Q: The target is the phosphocarrier protein HPr from Bacillota: MNNMNKMKIRLNATADVQEFVRAAEKCDFDIDIQYDSTIVDAKSILGIFSLGLAKIFTVNCHGENAEFVDAIQKFAVA

The starting antibody Fv, numbered sequentially along each chain, is: VH: QVQLVQSGAEVKKPGASVKVSCKASGYTSDLDVIHWVRQAPGQGLEWMGYILMDIGYTKYNEKFKGKATMTSDTSASTAYMELSSLRSDDTAVYYCARQEISRRVFEYWGQGTTVTVSS VL: DIVMTQSPSTLSASVGDRVTITCKASQSIGNWLAWYQQKPGKAPKLLISDASSLESGVPSRFSGSGSGTEFTLTISSLQPDDFATYFCQQAGWDSPTFGQGTKLEIK

Predicted structure:
């Protein structure tokens, strides 16, 4: 399907990052999270914190999981 | 000026448990990460896991799940690692190490805590 | 898990020698590689971050290079204080891992 299941999200608090990572960890495929030119593993809480809070990230899924999409919709920005 | 001071050496019998502490002082951030690293006598360094101090989030090396339990006391700036069901091959020096979240390297290390498991 | 393999395991050298230690990663880690020095009875000391960035207070005879899967630590002119064990560490993904170590001994 089209754009590799890209989503734009914002994680405003440390609890948001924890929730996002927990959801990503349940997926059996790779998920990338990107800010500017930097790409990190979306399953790495330390990687995401190194990008910073309250930024608009692009999430790239290398597979499909409807439960993951539903779980992170609360963080969607566009 | 950042210092990590670990609790003293421990001698334990097989089957017992031990809790090692790692107290941080100096400048620290709310997102400090404390890693635990094991070094058996004459051996290399083995990463055991980390705890994100402010929020208590933990990540373990699969090898040590069920063996190690990492906790923190943010008000005391102290991380803990408990080892359960000790065996003789748990004899090692256990280090804590601090990572600033943006750097991804272990810049500051505790002095190490020797745990000896013998009958 | 990313496996880090160091070579050689032991290196014998004399003061003044140029020495090179190699570290290989089982998959690409970009430049997210650190080098540590450890002396007996002491905690490891960070020497190099990001494959080639020398840490503050580390003598300029130490240098690091490489990217992707193959990395090198070089000591350009070995000094007595440099006899120690050296570890590489991948610092990239979720679970950092160390190489098995290289013991640098006096010849």
């Amino acid at each position: 399907m089209n754009n590799m299941n890209k989503m734009k999200i914002r994680l405003n608090a440390t609890a948001d990052v924890q929730e996002f990572v927990r959801a990503a960890e349940k997926c059996d495929f790779d998920i990338d999270i990107q800010y500017d030119s930097t790409i990190v593993d979306a399953k790495s809480i330390l990687g995401i914190f190194s990008l910073g809070l309250a930024k608009i990230f692009t999430v790239n899924c290398h597979g499909e999981n409807a439960e993951f999409v539903d779980a992170i919709q609360k963080f969607a920005v566009a | 000026q950042v210092q990590l001071v670990q609790s003293g050496a421990e001698v334990k019998k097989p089957g017992a448990s031990v809790k090692v502490s790692c107290k941080a002082s100096g400048y620290t951030s709310d997102l400090d990460v404390i890693h635990w690293v094991r070094q058996a006598p004459g051996q290399g360094l083995e990463w055991m896991g980390y705890i994100l101090m402010d929020i208590g989030y933990t990540k373990y090396n699969e090898k040590f799940k069920g063996k190690a339990t990492m906790t923190s006391d943010t008000s005391a700036s102290t991380a803990y690692m408990e080892l359960s069901s000790l065996r003789s091959d748990d004899t090692a020096v256990y280090y804590c190490a601090r990572q600033e979240i943006s750097r991804r390297v272990f810049e500051y290390w505790g002095q190490g805590t020797t745990v000896t498991v013998s009958s | 898990d990313i496996v880090m393999t160091q070579s050689p395991s032991t290196l014998s050298a004399s003061v003044g020698d140029r020495v090179t230690i190699t570290c290989k990663a089982s998959q690409s880690i970009g430049n997210w590689l650190a080098w540590y020095q450890q002396k007996p009875g002491k905690a490891p000391k960070l020497l190099i971050s990001d494959a080639s960035s020398l840490e503050s207070g580390v003598p300029s005879r130490f240098s690091g290079s490489g990217s992707g899967t193959e990395f090198t630590l070089t000591i350009s002119s070995l000094q007595p204080d440099d006899f120690a064990t050296y570890f590489c560490q991948q610092a990239g993904w979720d679970s950092p891992t160390f190489g098995q170590g290289t013991k640098l001994e006096i010849k």

A: The structures here are computed rather than measured, so every effect on binding is a prediction.

Q: Briefly, what does heavy Y50I/I55Y do to binding?

A: It is predicted to impair it. In CDR-H2, heavy Y50 rests against target I45 and L46, and heavy I55 against target Q18 and F49. The mutant cannot be placed reliably on the target, so its contacts cannot show which swap hurts. The starting design remains the reference.

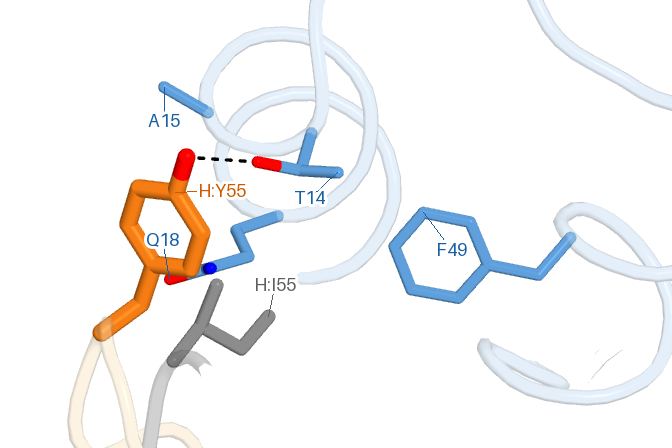
Heavy I55Y beside target T14, A15, Q18 and F49, with the old side chain gray, the new one orange and target residues blue. Dashes in these pictures mark polar contacts in a single prediction; the discussion ignores those that don't recur across predictions.

Q: Is the effect of heavy Y57W on affinity positive, negative or null?

A: Strongly positive, as modelled. In CDR-H2, heavy Y57 hydrogen-bonds to target E25 and lies against I45. Tryptophan gives up that bond, keeps I45 and spreads across target Q18, V21 and R22. Its larger ring probably buries enough helical surface to outweigh the lost bond. This mutant becomes the reference.

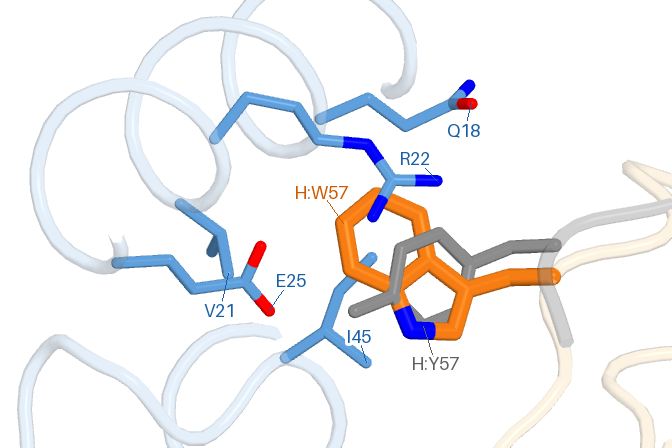
Heavy Y57W with target Q18, V21, R22, E25 and I45.

Q: Does heavy R104M/light W93S leave binding intact?

A: No, predicted binding weakens. Heavy R104 in CDR-H3 grazes target V40, while light W93 in CDR-L3 grazes target V40 and S44. Neither replacement holds a lasting contact, although light D94 now meets target L46. Those faint contacts explain little, and the swaps cannot be judged separately. Neither is kept.

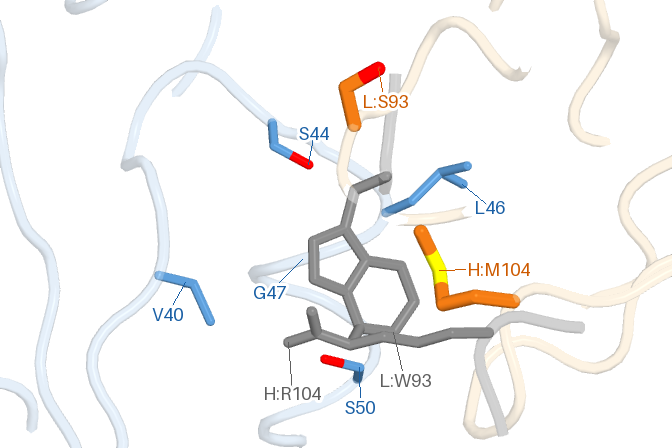
Heavy R104M/light W93S with target V40, S44, L46, G47 and S50.

Q: What about heavy L52V/light D94E and binding?

A: The pair is predicted to improve it. Light D94 in CDR-L3 simply leans on target S44. Glutamate, one methylene longer, also hydrogen-bonds to S44 and the backbone of target L46. In CDR-H2, heavy L52 lies against target F49, whereas valine only brushes L46. The new bonds plausibly drive the gain, though neither swap is isolated. Both enter the reference.

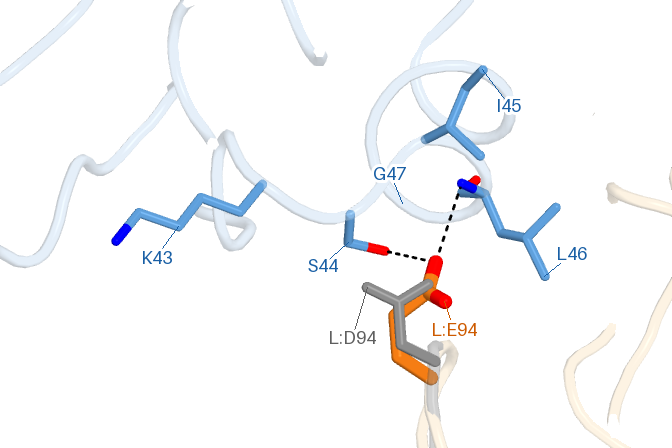
Light D94E with target K43, S44, I45, L46 and G47.

Q: Is heavy W57Y positive, negative or neutral for affinity?

A: Strongly negative in the prediction. Tyrosine restores the hydrogen bond to target E25 and retains Q18 and I45, but lets go of V21 and R22. Heavy Y50 picks up target I45. Broad coverage again seems worth more than the polar bond, and heavy W57 stays.

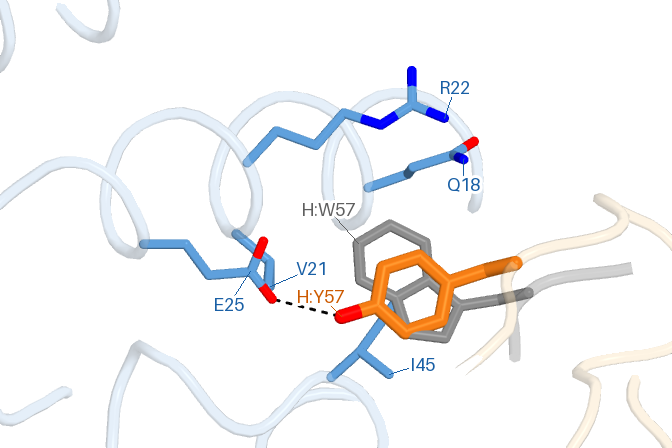
Heavy W57Y with target Q18, V21, R22, E25 and I45.

Q: Does binding hold up with heavy L31W/light W93I?

A: No, it is expected to fall sharply. In CDR-H1, heavy L31W trades target F49 for L53. Light W93, which in this reference covers target L46, G47 and S50, becomes an isoleucine that only skims L46. Heavy I55 also loses target F49, while heavy R104 gains a hydrogen bond to target S50. Either swap could be responsible, and both are dropped.

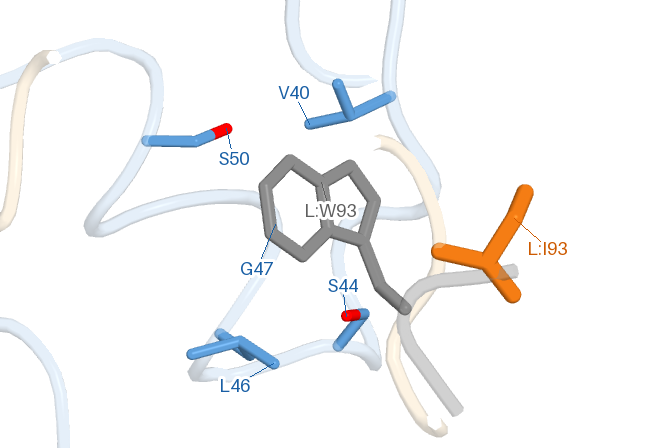
Light W93I with target V40, S44, L46, G47 and S50.

Q: In short, how does heavy W57Y/light E94D affect binding?

A: It greatly impairs computed binding. Tyrosine again loses target V21 and R22. Aspartate keeps the bond to the target L46 backbone and still touches S44, but no longer hydrogen-bonds to it. Heavy L31, Y50 and V52 gain target T14, I45 and F49 respectively, without making up the loss. Since heavy W57Y is very costly alone, the share of light E94D is unclear. The reference stands.

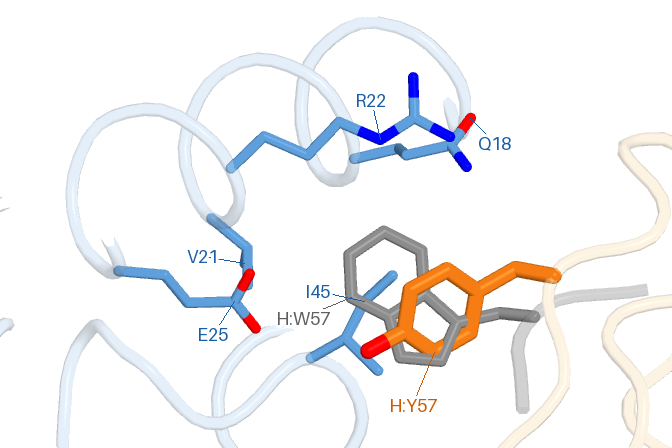
Heavy W57Y amid target Q18, V21, R22, E25 and I45.

Q: Is the effect of light W93D positive, negative or null?

A: Negative, with a large drop in predicted affinity. The ring's contacts with target L46, G47 and S50 vanish, and aspartate finds no stable partner, though light E94 settles against target L46. This lone swap shows that light W93 matters, probably because a small charged group cannot cover that uncharged surface as a flat ring does. Tryptophan stays.

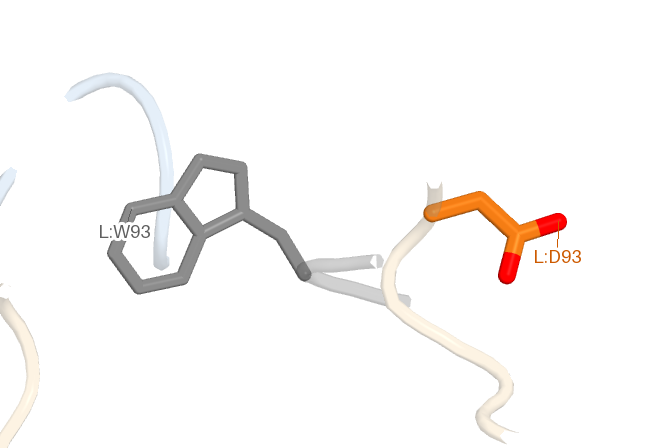
Light W93D, with the old binder laid onto the new pose and no target residue near enough to draw.

Q: Does heavy I55V leave binding intact?

A: No, modelled binding is weaker. Isoleucine touches target Q18 and F49, while valine keeps Q18 and gains T14 but loses F49. It appears too short to reach the aromatic ring, and the reference is unchanged.

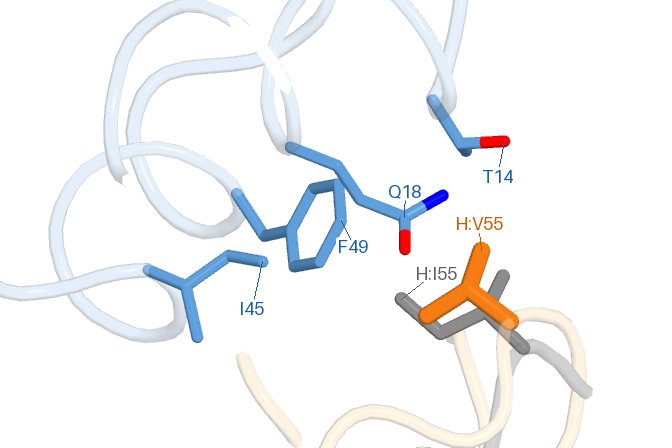
Heavy I55V with target T14, Q18, I45 and F49.

Q: Briefly, heavy I55L/Q99M and binding?

A: Binding is predicted to improve. Leucine keeps target Q18 and F49 and adds T14, perhaps because it branches farther from the backbone. Heavy position 99 in CDR-H3 only grazes target L46, whether glutamine or methionine. Elsewhere, heavy V52 gains target F49 and light W93 gains target V40. The contacts point toward leucine, but methionine may contribute. Both join the reference.

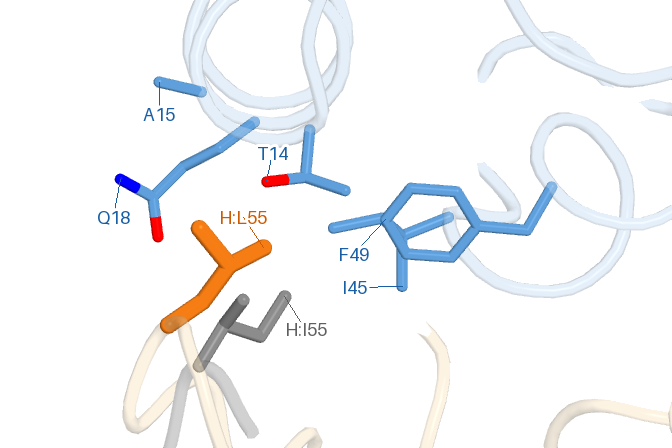
Heavy I55L with target T14, A15, Q18, I45 and F49.

Q: Does heavy L55W/W57I move affinity up, down or not at all?

A: Far down, by prediction. At heavy 55, tryptophan retains target T14 and F49 but loses Q18. At heavy 57, isoleucine keeps target Q18 and I45 and adds F49, but abandons V21, R22 and E25. Heavy V52 also loses target F49. The large ring and the aliphatic side chain apparently cannot trade places, so neither swap is kept.

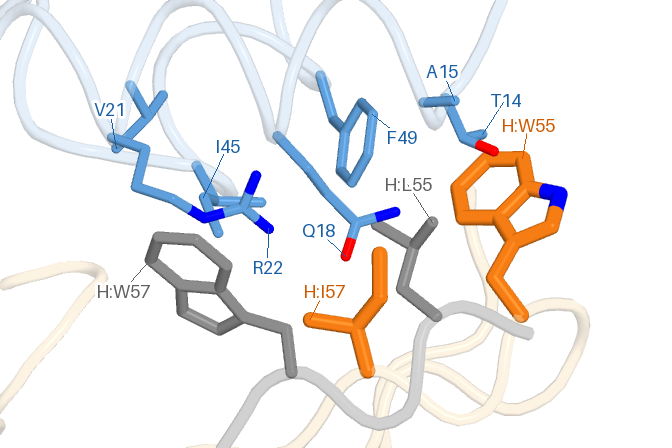
Heavy L55W/W57I with target T14, A15, Q18, V21, R22, I45 and F49.

Q: Is binding preserved with heavy L55I/light E94S?

A: No, it is computed to be much weaker. Light E94 hydrogen-bonds to target S44 and, in this reference, the backbone of both I45 and L46, whereas serine makes no persistent contact. Isoleucine loses target T14, and heavy V52 loses target F49. The missing hydrogen bonds are a likely cause, though the swaps are not separated. The reference holds.

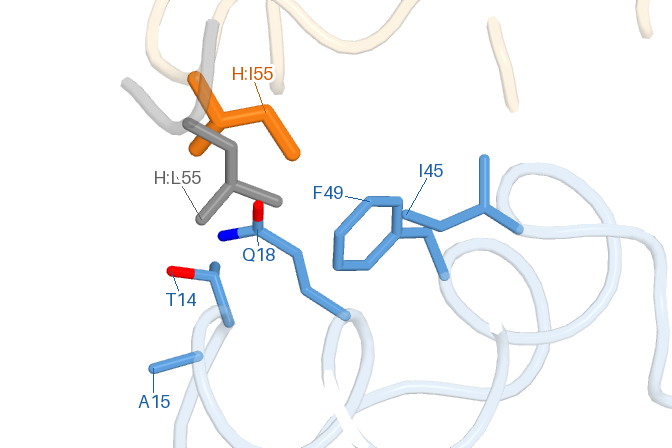
Heavy L55I with target T14, A15, Q18, I45 and F49.

Q: What does heavy L55W alone do to binding?

A: It severely impairs predicted binding. Tryptophan touches target T14, Q18 and F49, as leucine does, and even adds I45. However, heavy V52 loses target F49 and heavy W57 loses target E25, suggesting that the extra bulk disturbs its neighbors. Leucine stays.

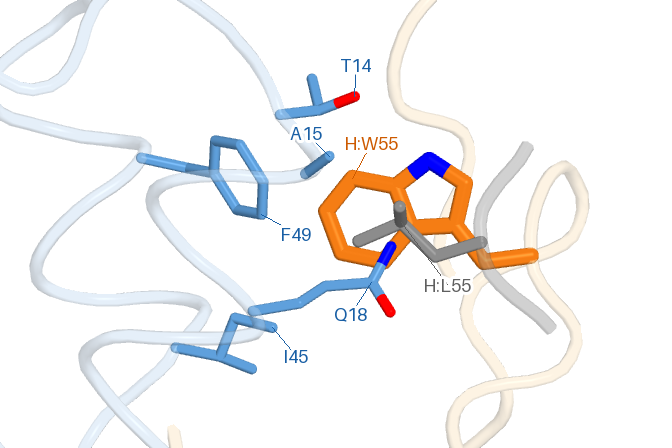
Heavy L55W with target T14, A15, Q18, I45 and F49.

Q: Is the effect of light E94K on affinity positive, negative or null?

A: Strongly negative, as computed. Glutamate bonds to target S44 and the I45 and L46 backbone at the start of a helix, where exposed amide groups typically welcome a negative charge. Lysine would presumably suit that site poorly, but the mutant has no dependable modelled position to confirm this. Glutamate is retained.

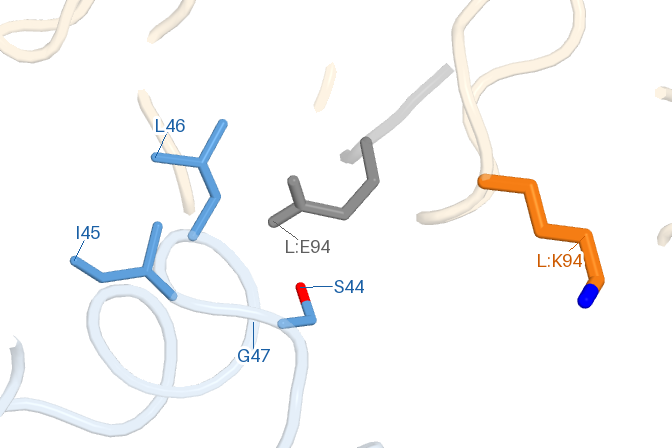
Light E94K, laid onto the earlier design's pose, with target S44, I45, L46 and G47.

Q: Does heavy W57L/light W93T leave binding intact?

A: No, a large loss is predicted. Leucine keeps target I45 but gives up Q18, V21, R22 and E25. Threonine holds none of light W93's contacts with target V40, L46, G47 and S50. Heavy L55 also loses target F49, while light E94 gains packing against target L46. Losing either ring probably hurts, as the earlier single swaps suggest, and both tryptophans stay.

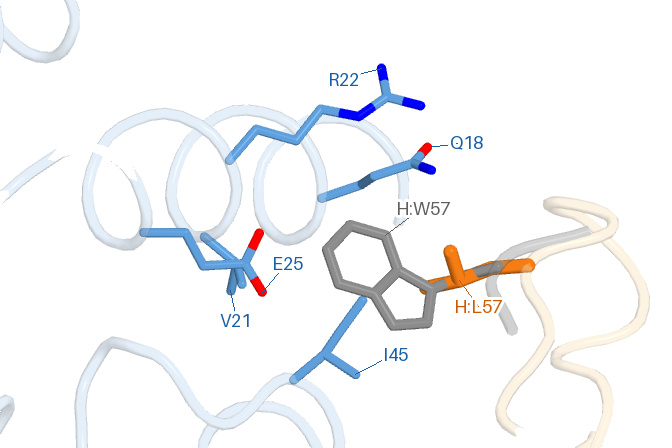
Heavy W57L with target Q18, V21, R22, E25 and I45.

Q: Briefly, how does binding respond to heavy L55P?

A: It is expected to weaken greatly. Leucine spans target T14, Q18 and F49, whereas proline merely brushes T14, and heavy W57 loses target E25. Proline has little reach and may also distort CDR-H2. The reference is unchanged.

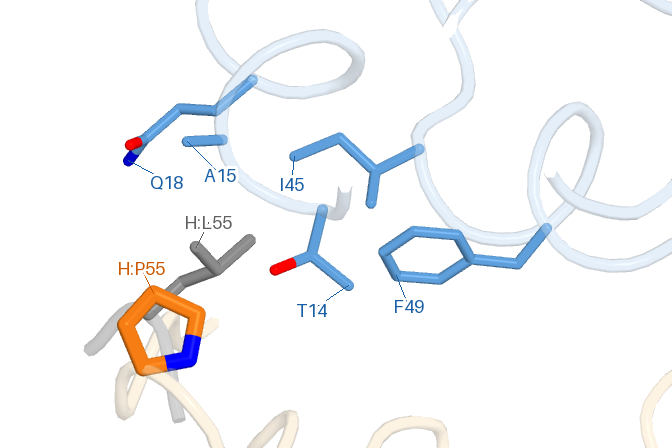
Heavy L55P with target T14, A15, Q18, I45 and F49.

Q: Which design comes out best overall?

A: The one carrying heavy L52V/I55L/Y57W/Q99M and light D94E. It is predicted to bind far better than the start, with a confidently modelled interface. Its sequence is: VH: QVQLVQSGAEVKKPGASVKVSCKASGYTSDLDVIHWVRQAPGQGLEWMGYIVMDLGWTKYNEKFKGKATMTSDTSASTAYMELSSLRSDDTAVYYCARMEISRRVFEYWGQGTTVTVSS VL: DIVMTQSPSTLSASVGDRVTITCKASQSIGNWLAWYQQKPGKAPKLLISDASSLESGVPSRFSGSGSGTEFTLTISSLQPDDFATYFCQQAGWESPTFGQGTKLEIK

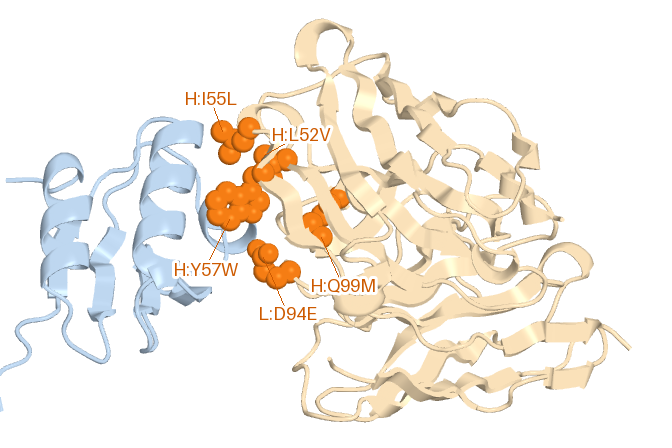
The whole final complex, with the target pale blue, the binder pale orange and side chains that differ from the start as orange spheres.

Q: What does this target want from a binder?

A: The predictions favor broad aromatic cover at two sites: tryptophan at heavy 57, across target Q18, V21, R22, E25 and I45, and tryptophan at light 93, over target V40, L46, G47 and S50. At light 94 they favor glutamate, whose carboxylate reaches target S44 and the I45 and L46 backbone. Heavy 55 does best with a medium aliphatic side chain, with leucine bridging target T14, Q18 and F49.

Around these, heavy L31, V33, Y50, V52 and I101 enclose the hydrophobic target pair L46 and F49, and heavy D54 hydrogen-bonds to target T14. The separate value of heavy V52 and M99 is unresolved.

The predictions disfavor smaller side chains in place of either tryptophan, even one that gains a hydrogen bond. They also argue against lysine and probably short side chains at light 94, and against valine, proline or tryptophan at heavy 55.